Variants of a nanobody against a PemK-like toxin

The target was a PemK-like, MazF-like toxin of a type II toxin-antitoxin system from Agreia.

Target sequence: MTRLFSAFGTREPERSDSSRSRTVAPSPGRSGSEATIEVAVGALGRRRLAFEPRVDGKPDPGEVVWTWVPYEENDGRGKDRPVLIVARDSSRSVLALQLTSKPHDRDAQHFVFVGPGPWDSQVRPSWVRLDRVFRVFESGMRREASSVSRTQFAAVSSALKGLRS

Starting nanobody, numbered sequentially: QVQLVESGGGMVQPGGSLRLSCAASGFTFSDYLMSWVRRAPGKGPEWVSTIDPGRGKTYYADSVKGRFTISRDNAKNTLYLQMNSLKPEDTALYYCARYAEKEYTGDVRVHWGQGTQVTVSS

This is the structural model for those sequences.
């Protein structure tokens, strides 16, 4: 479905750069009716979030997936980021929190350290950001069999509860 | 040129202590999040500890928490790992790692040193 004018119509007859010829597809969830959107934090409600890994082929709470995450500016820009699924939303969507690899000392109450995990082969330390919630459609995520631990999920769930009280 | 040079490894008995150092050059050390990562024989990289560039908040893998202490001296461009109560499972090649300031990007590289060997045996 991705259309790239420069990939076909403007290519010069030269030795192809292997990185160009094997470029990964655009971030899922970037556009369309099932694009990732930011929703109100209240969309989580007062539900108790539970770590629910299942063998049912669906994305479950505790799983980390990659999707397009819009920037706070809401200007159409964003980037591909890992997000933690914290709740189911519908038969085709989940509610998720973004991960970041950058520390935020001045706003620490909105971040939970989860350490590095399978979502990042470079073994980067990671934090879950609590104050932005996203609806992510199953069609708009890239899944790589990654999850946080039960203990890490419990820490996130506890921190979310603390912000709501 | 970014350079990271680890030192301070060696052989030690179980229960012993070592202090690793990582001399950094070629970048503004105080701006970067820094980690220790180790690689045991036949295994992939295992994260050990991280110290952020701001107030120096520290983070540890569960396997080393309470035994290892990460620190940095920004005036000397040096990262440290104090390792106490060493166990045979701590035997590994220890690397310091510099992570980029920017969040998850496809072009961001993690810089590693050559590593320093730590061997814990009777």
């Amino acid at each position: 479905m991705t259309r790239l004018f420069s990939a076909f119509g403007t290519r010069e007859p030269e030795r192809s750069d292997s990185s160009r010829s094997r470029t990964v597809a655009p971030s899922p969830g970037r556009s369309g009716s099932e694009a990732t959107i930011e929703v109100a934090v209240g969309a989580l409600g007062r539900r108790r979030l539970a770590f629910e890994p299942r063998v049912d082929g669906k994305p479950d709470p505790g799983e980390v997936v990659w999707t397009w995450v819009p920037y706070e500016e809401n200007d159409g820009r964003g980037k591909d980021r890992p997000v933690l699924i914290v709740a189911r939303d519908s038969s085709r969507s989940v509610l998720a929190l973004q991960l970041t690899s950058k520390p935020h000392d001045r706003d620490a109450q909105h971040f939970v350290f989860v350490g590095p995990g399978p979502w990042d082969s470079q073994v980067r330390p990671s934090w879950v950001r609590l104050d932005r919630v996203f609806r992510v459609f199953e069609s708009g995520m890239r899944r790589e069999a990654s999850s946080v631990s039960r203990t890490q999920f419990a820490a996130v769930s506890s921190a979310l509860k603390g912000l709501r009280s | 040129q970014v350079q990271l040079v680890e030192s301070g490894g060696g052989m030690v008995q179980p229960g012993g202590s070592l202090r690793l150092s990582c001399a950094a050059s070629g970048f503004t050390f105080s701006d970067y999040l820094m980690s220790w990562v180790r690689r045991a024989p036949g295994k992939g990289p295992e994260w050990v500890s991280t110290i952020d560039p701001g107030r120096g908040k520290t983070y540890y893998a569960d396997s080393v928490k309470g035994r290892f202490t990460i620190s940095r001296d920004n005036a000397k461009n040096t990262l440290y790992l104090q390792m106490n109560s060493l166990k045979p499972e701590d035997t590994a090649l220890y690397y310091c790692a510099r992570y980029a300031e920017k969040e998850y990007t496809g072009d961001v590289r993690v810089h590693w040193g050559q590593g320093t060997q730590v061997t814990v045996s009777s």

Every structure and binding outcome here was predicted by computer, and none was measured.

The starting nanobody was our first template, and the first replacement was Y99R, in CDR3. The tyrosine lay against target V123, R124 and P125 and hydrogen-bonded to the V123 backbone. Y99R appeared to impair predicted binding severely, so the template stayed. No reliable complex emerged, but a positive charge may have been unwelcome beside the target's R124.

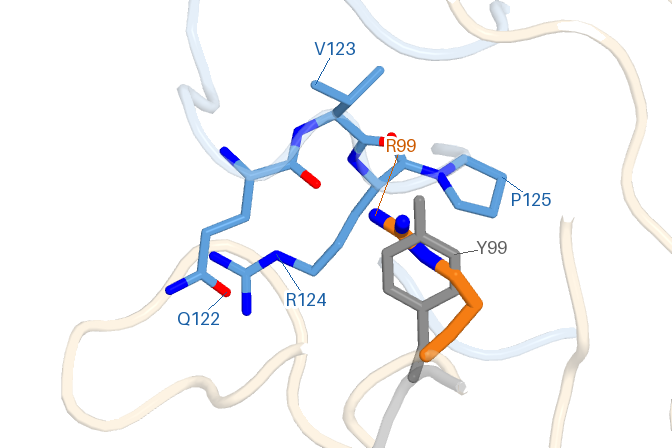
Y99R overlaid on the template's pose, with the old side chain gray, the new one orange and target Q122, V123, R124 and P125 blue. Only one of the repeated predictions is pictured each time, with dashes for its possible hydrogen bonds; the description keeps to bonds found in a majority of the models.

Next came E101Y, at a CDR3 glutamate that only grazed target K102. The binder was predicted to bind about as before, and the replacement was not kept. The tyrosine merely brushed target K102 and P103, suggesting that neither side chain contributed much.

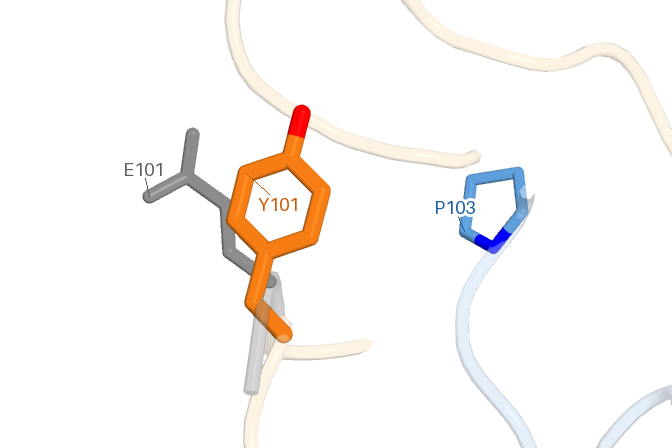
E101Y beside target P103.

Y104A removed a CDR3 ring that nestled among target W66, P82, L99, T100 and S101 and hydrogen-bonded to S126. Computed affinity was on par with the template, which stayed. Alanine made no lasting contact, but the binder shifted, bringing its E101 against target K102 and its V110 against target R124. Those gains may have offset the losses.

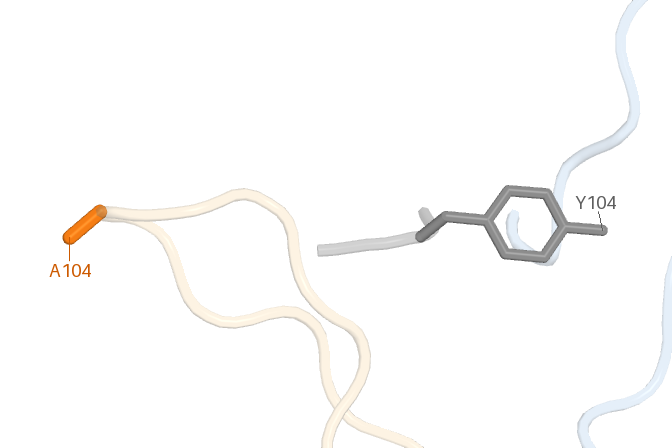
Y104A, with the template overlaid on the new pose.

Y99N+Y104F replaced both tyrosines, the first lying along target V123 to P125 and the second in the pocket around target P82 and L99. The pair appeared to have little effect on predicted binding and was set aside. Asparagine made only glancing contacts, while phenylalanine occupied the pocket and reached target W119 and D120. One change may have compensated for the other.

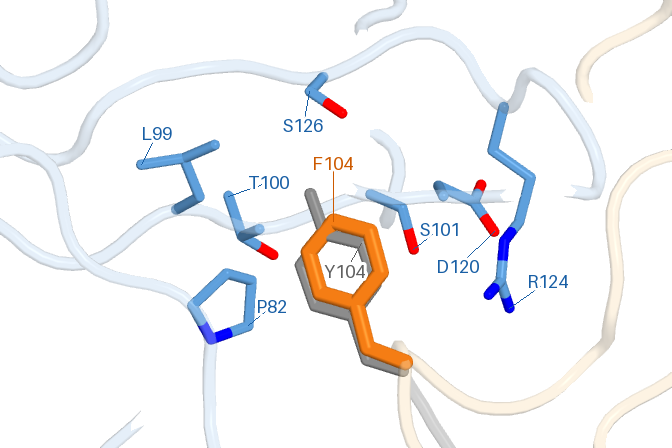
Y104F among target P82, L99, T100, S101 and D120.

R55T+Y99L changed a CDR2 arginine that skimmed target D105, along with the tyrosine bonded to the target's V123 backbone. This design was predicted to bind less readily, and we kept the template. Its placement was uncertain, and neither replacement could be blamed alone. Losing the tyrosine seemed an incomplete explanation, since the asparagine design had tolerated that.

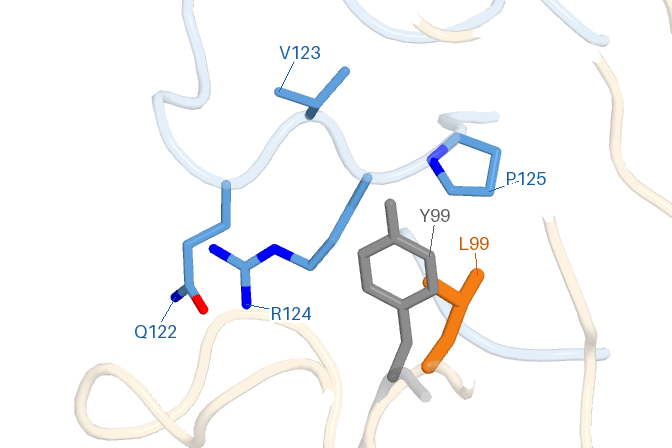
Y99L near target Q122, V123, R124 and P125.

S35M+Y104L enlarged a CDR1 serine that scarcely reached target P125 and exchanged the pocket tyrosine for leucine. In silico, affinity fell far below the template's, and both were dropped. There was no dependable structure to inspect. Because alanine had been tolerated at binder position 104, crowding by methionine was plausible, though untested on its own.

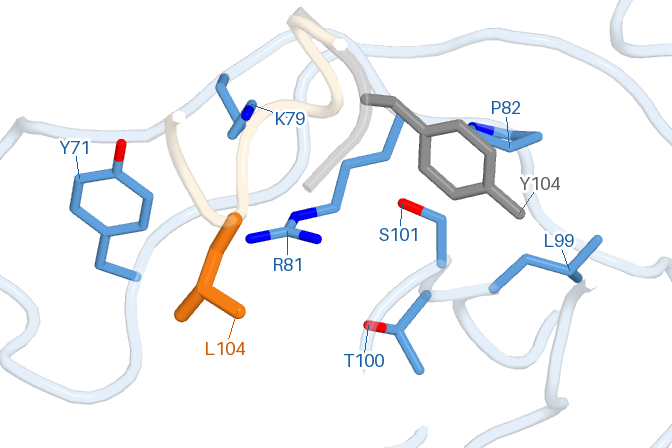
Y104L overlaid on the template's pose, near target R81, P82, L99 and T100.

In CDR2, T50R+D52E altered a threonine resting on target P125 and an aspartate touching target P103, close to D105. The pair appeared to weaken predicted binding greatly and was discarded. No convincing arrangement was found. Arginine may have been too bulky, and glutamate preserved a negative charge near the target's D105, but their effects could not be separated.

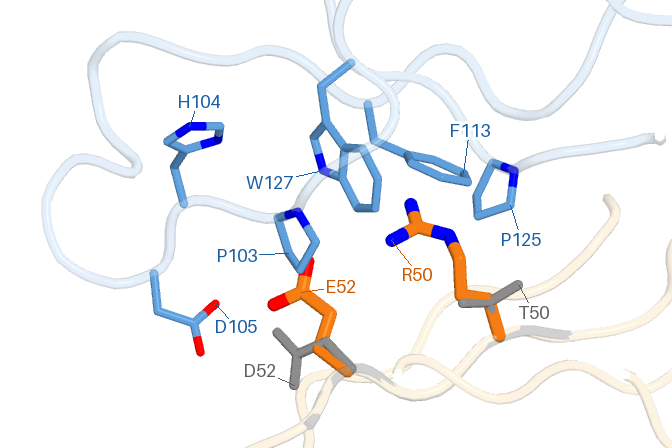
T50R+D52E overlaid on the template's pose, near target P103, D105, P125 and W127.

Y104H put a smaller, more polar ring in place of the tyrosine against target W66, P82 and L99. The binder was expected to bind much as before, leaving the template unchanged. Histidine only grazed target R124, and binder L33 lost touch with target P103 and P125. The contacts did not explain why this cost so little.

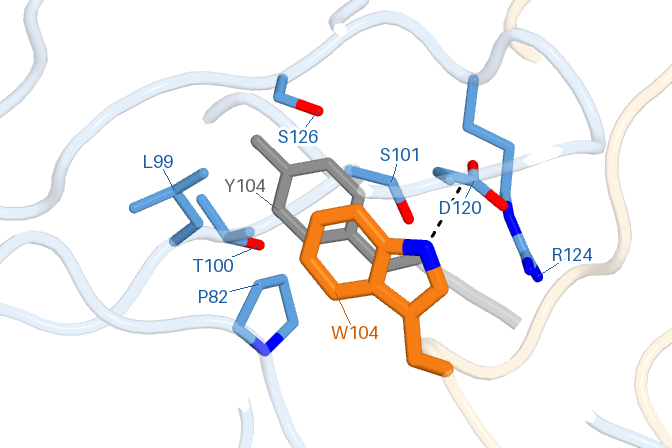
Y104H with target P82, W119, D120, R124 and S126.

L33S shortened a CDR1 leucine that leaned on target P103, P125 and W127. Modelled affinity roughly matched the template's, and the leucine stayed. Serine hardly reached target P103, but the binder moved and its Y104 met target D120, perhaps making up some of the difference.

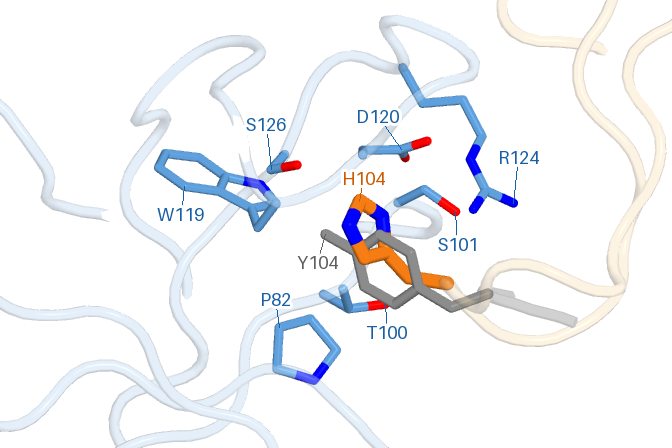
L33S near target S101, P103, P125 and W127.

D52I replaced the CDR2 aspartate that sat against target P103, near the like charge of D105. It appeared to improve predicted binding, and this design became the template. Isoleucine contacted target P103, D105 and W127, while a shift brought binder framework residues V37 and P45 onto target F8. The likely benefit was relief from charge repulsion, together with a hydrophobic surface suited to proline and tryptophan rings.

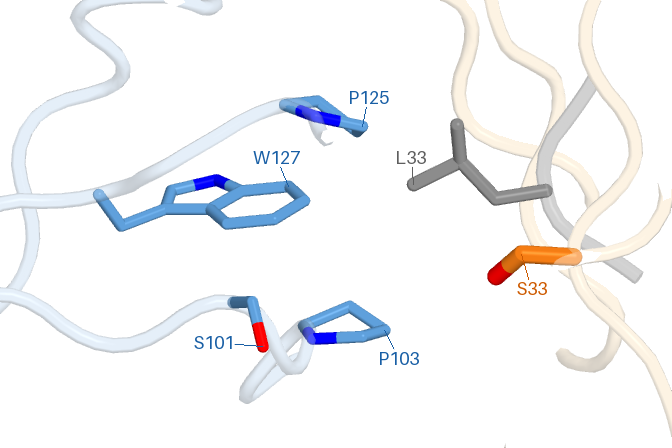
D52I with target P103, D105 and W127.

On that template came R55S+E103D. Binder R55 by then formed a salt bridge with target D105, while binder E103, in CDR3, paired with target R81 and hydrogen-bonded to T100. The binder was predicted to bind more readily, and both replacements joined the template. Serine hydrogen-bonded to target D105, and aspartate kept the glutamate's partners while adding hydrogen bonds to the side chain and backbone of target S101. The shorter acid may have fitted this polar patch better, although neither replacement was tried alone.

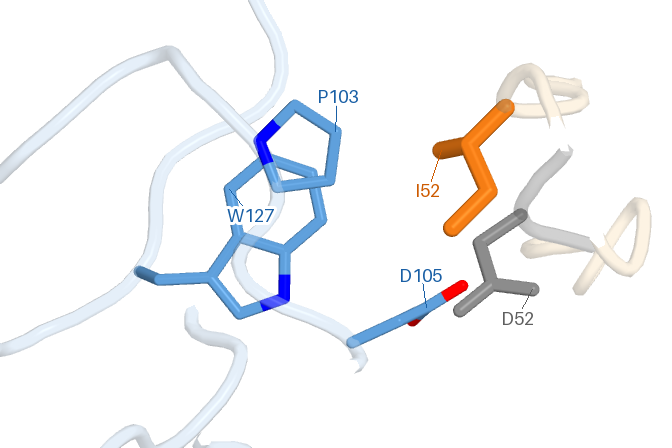
D52I with target P103, D105 and W127.



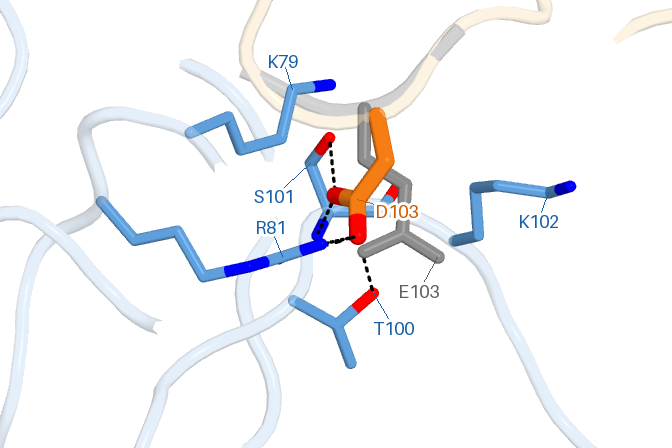
E103D among target K79, R81, T100, S101 and K102.

Y104S then trimmed the pocket tyrosine, whose neighbors included target W66, P82, L99 and R124. Computed affinity declined relative to the template, so tyrosine remained. Serine found no stable partner, and binder D103 lost its salt bridge to target R81. Alanine had caused similar losses without a penalty, so the ring may have mattered more in this later template.

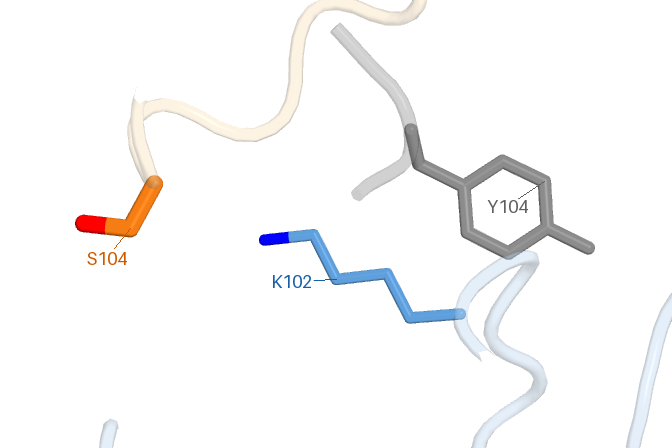
Y104S near target K102, with the template overlaid on the new pose.

R109Q neutralized a CDR3 arginine that only brushed target Q122. It appeared to leave predicted binding about the same and was not adopted. Glutamine held no persistent contact, as one might expect at the edge of an interface.

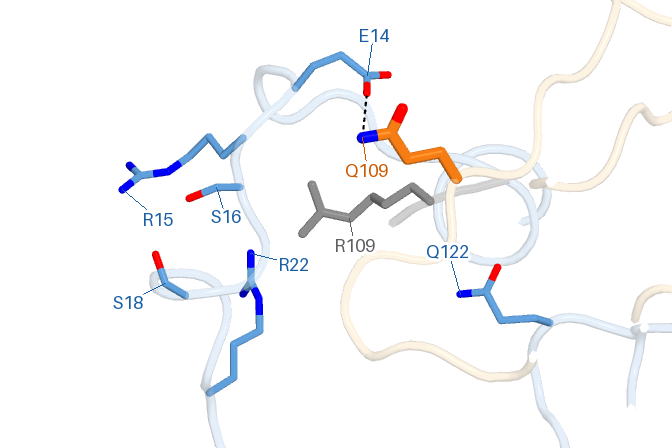
R109Q with target E14, R15, S16, S18, R22 and Q122.

T105W placed a large aromatic residue where a CDR3 threonine had just grazed target K79. In silico, affinity improved over the template, and the replacement was kept. Tryptophan settled against target W66, R81, P82, L99, T100, S101, W119, D120 and R124. Binder Y104 gave up much of that pocket but made backbone hydrogen bonds to target S101 and R124. The broader ring probably filled the space more completely.

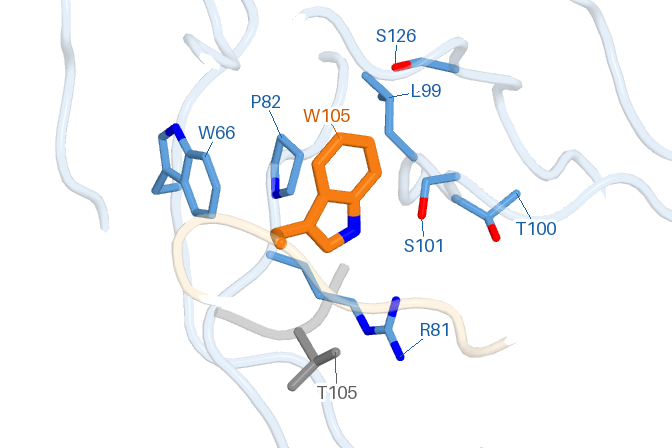
T105W among target W66, R81, P82 and L99, with the template overlaid on the new pose.

The best design overall carried D52I+R55S+E103D+T105W. It was predicted to bind far better than the start, with a confidently modelled interface.

Final sequence: QVQLVESGGGMVQPGGSLRLSCAASGFTFSDYLMSWVRRAPGKGPEWVSTIIPGSGKTYYADSVKGRFTISRDNAKNTLYLQMNSLKPEDTALYYCARYAEKDYWGDVRVHWGQGTQVTVSS

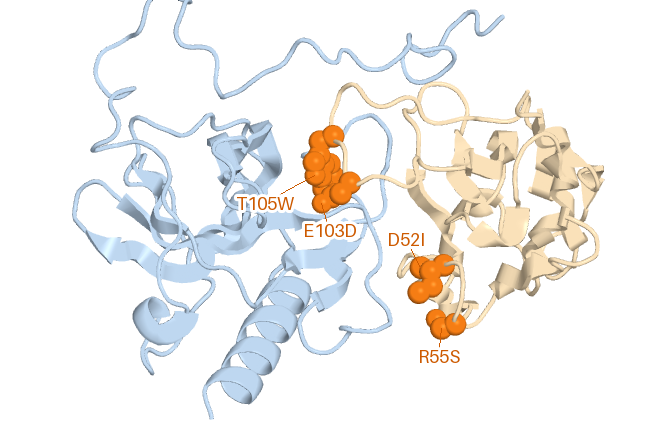
The final complex, with the target pale blue, the binder pale orange and side chains that differ from the start as orange spheres.

So what did this target want? The predictions favored a large aromatic residue at binder position 105, filling the pocket around target W66, P82, L99 and W119, and a hydrophobic one at binder 52, against target P103 and W127. They also favored, as a pair, a short acid at binder 103 facing target R81 and S101 and a small hydrogen-bonding residue at binder 55 facing target D105. Around these, binder Y99 lay along target V123 to P125, and binder W47 and Y59 covered target F113.

The predictions argued against arginine at binder 99, an acid at 52 and, in the later template, serine at 104. Bulky residues at binder 35 and 50 and proline at 59 also deserved caution, although each appeared only alongside another replacement.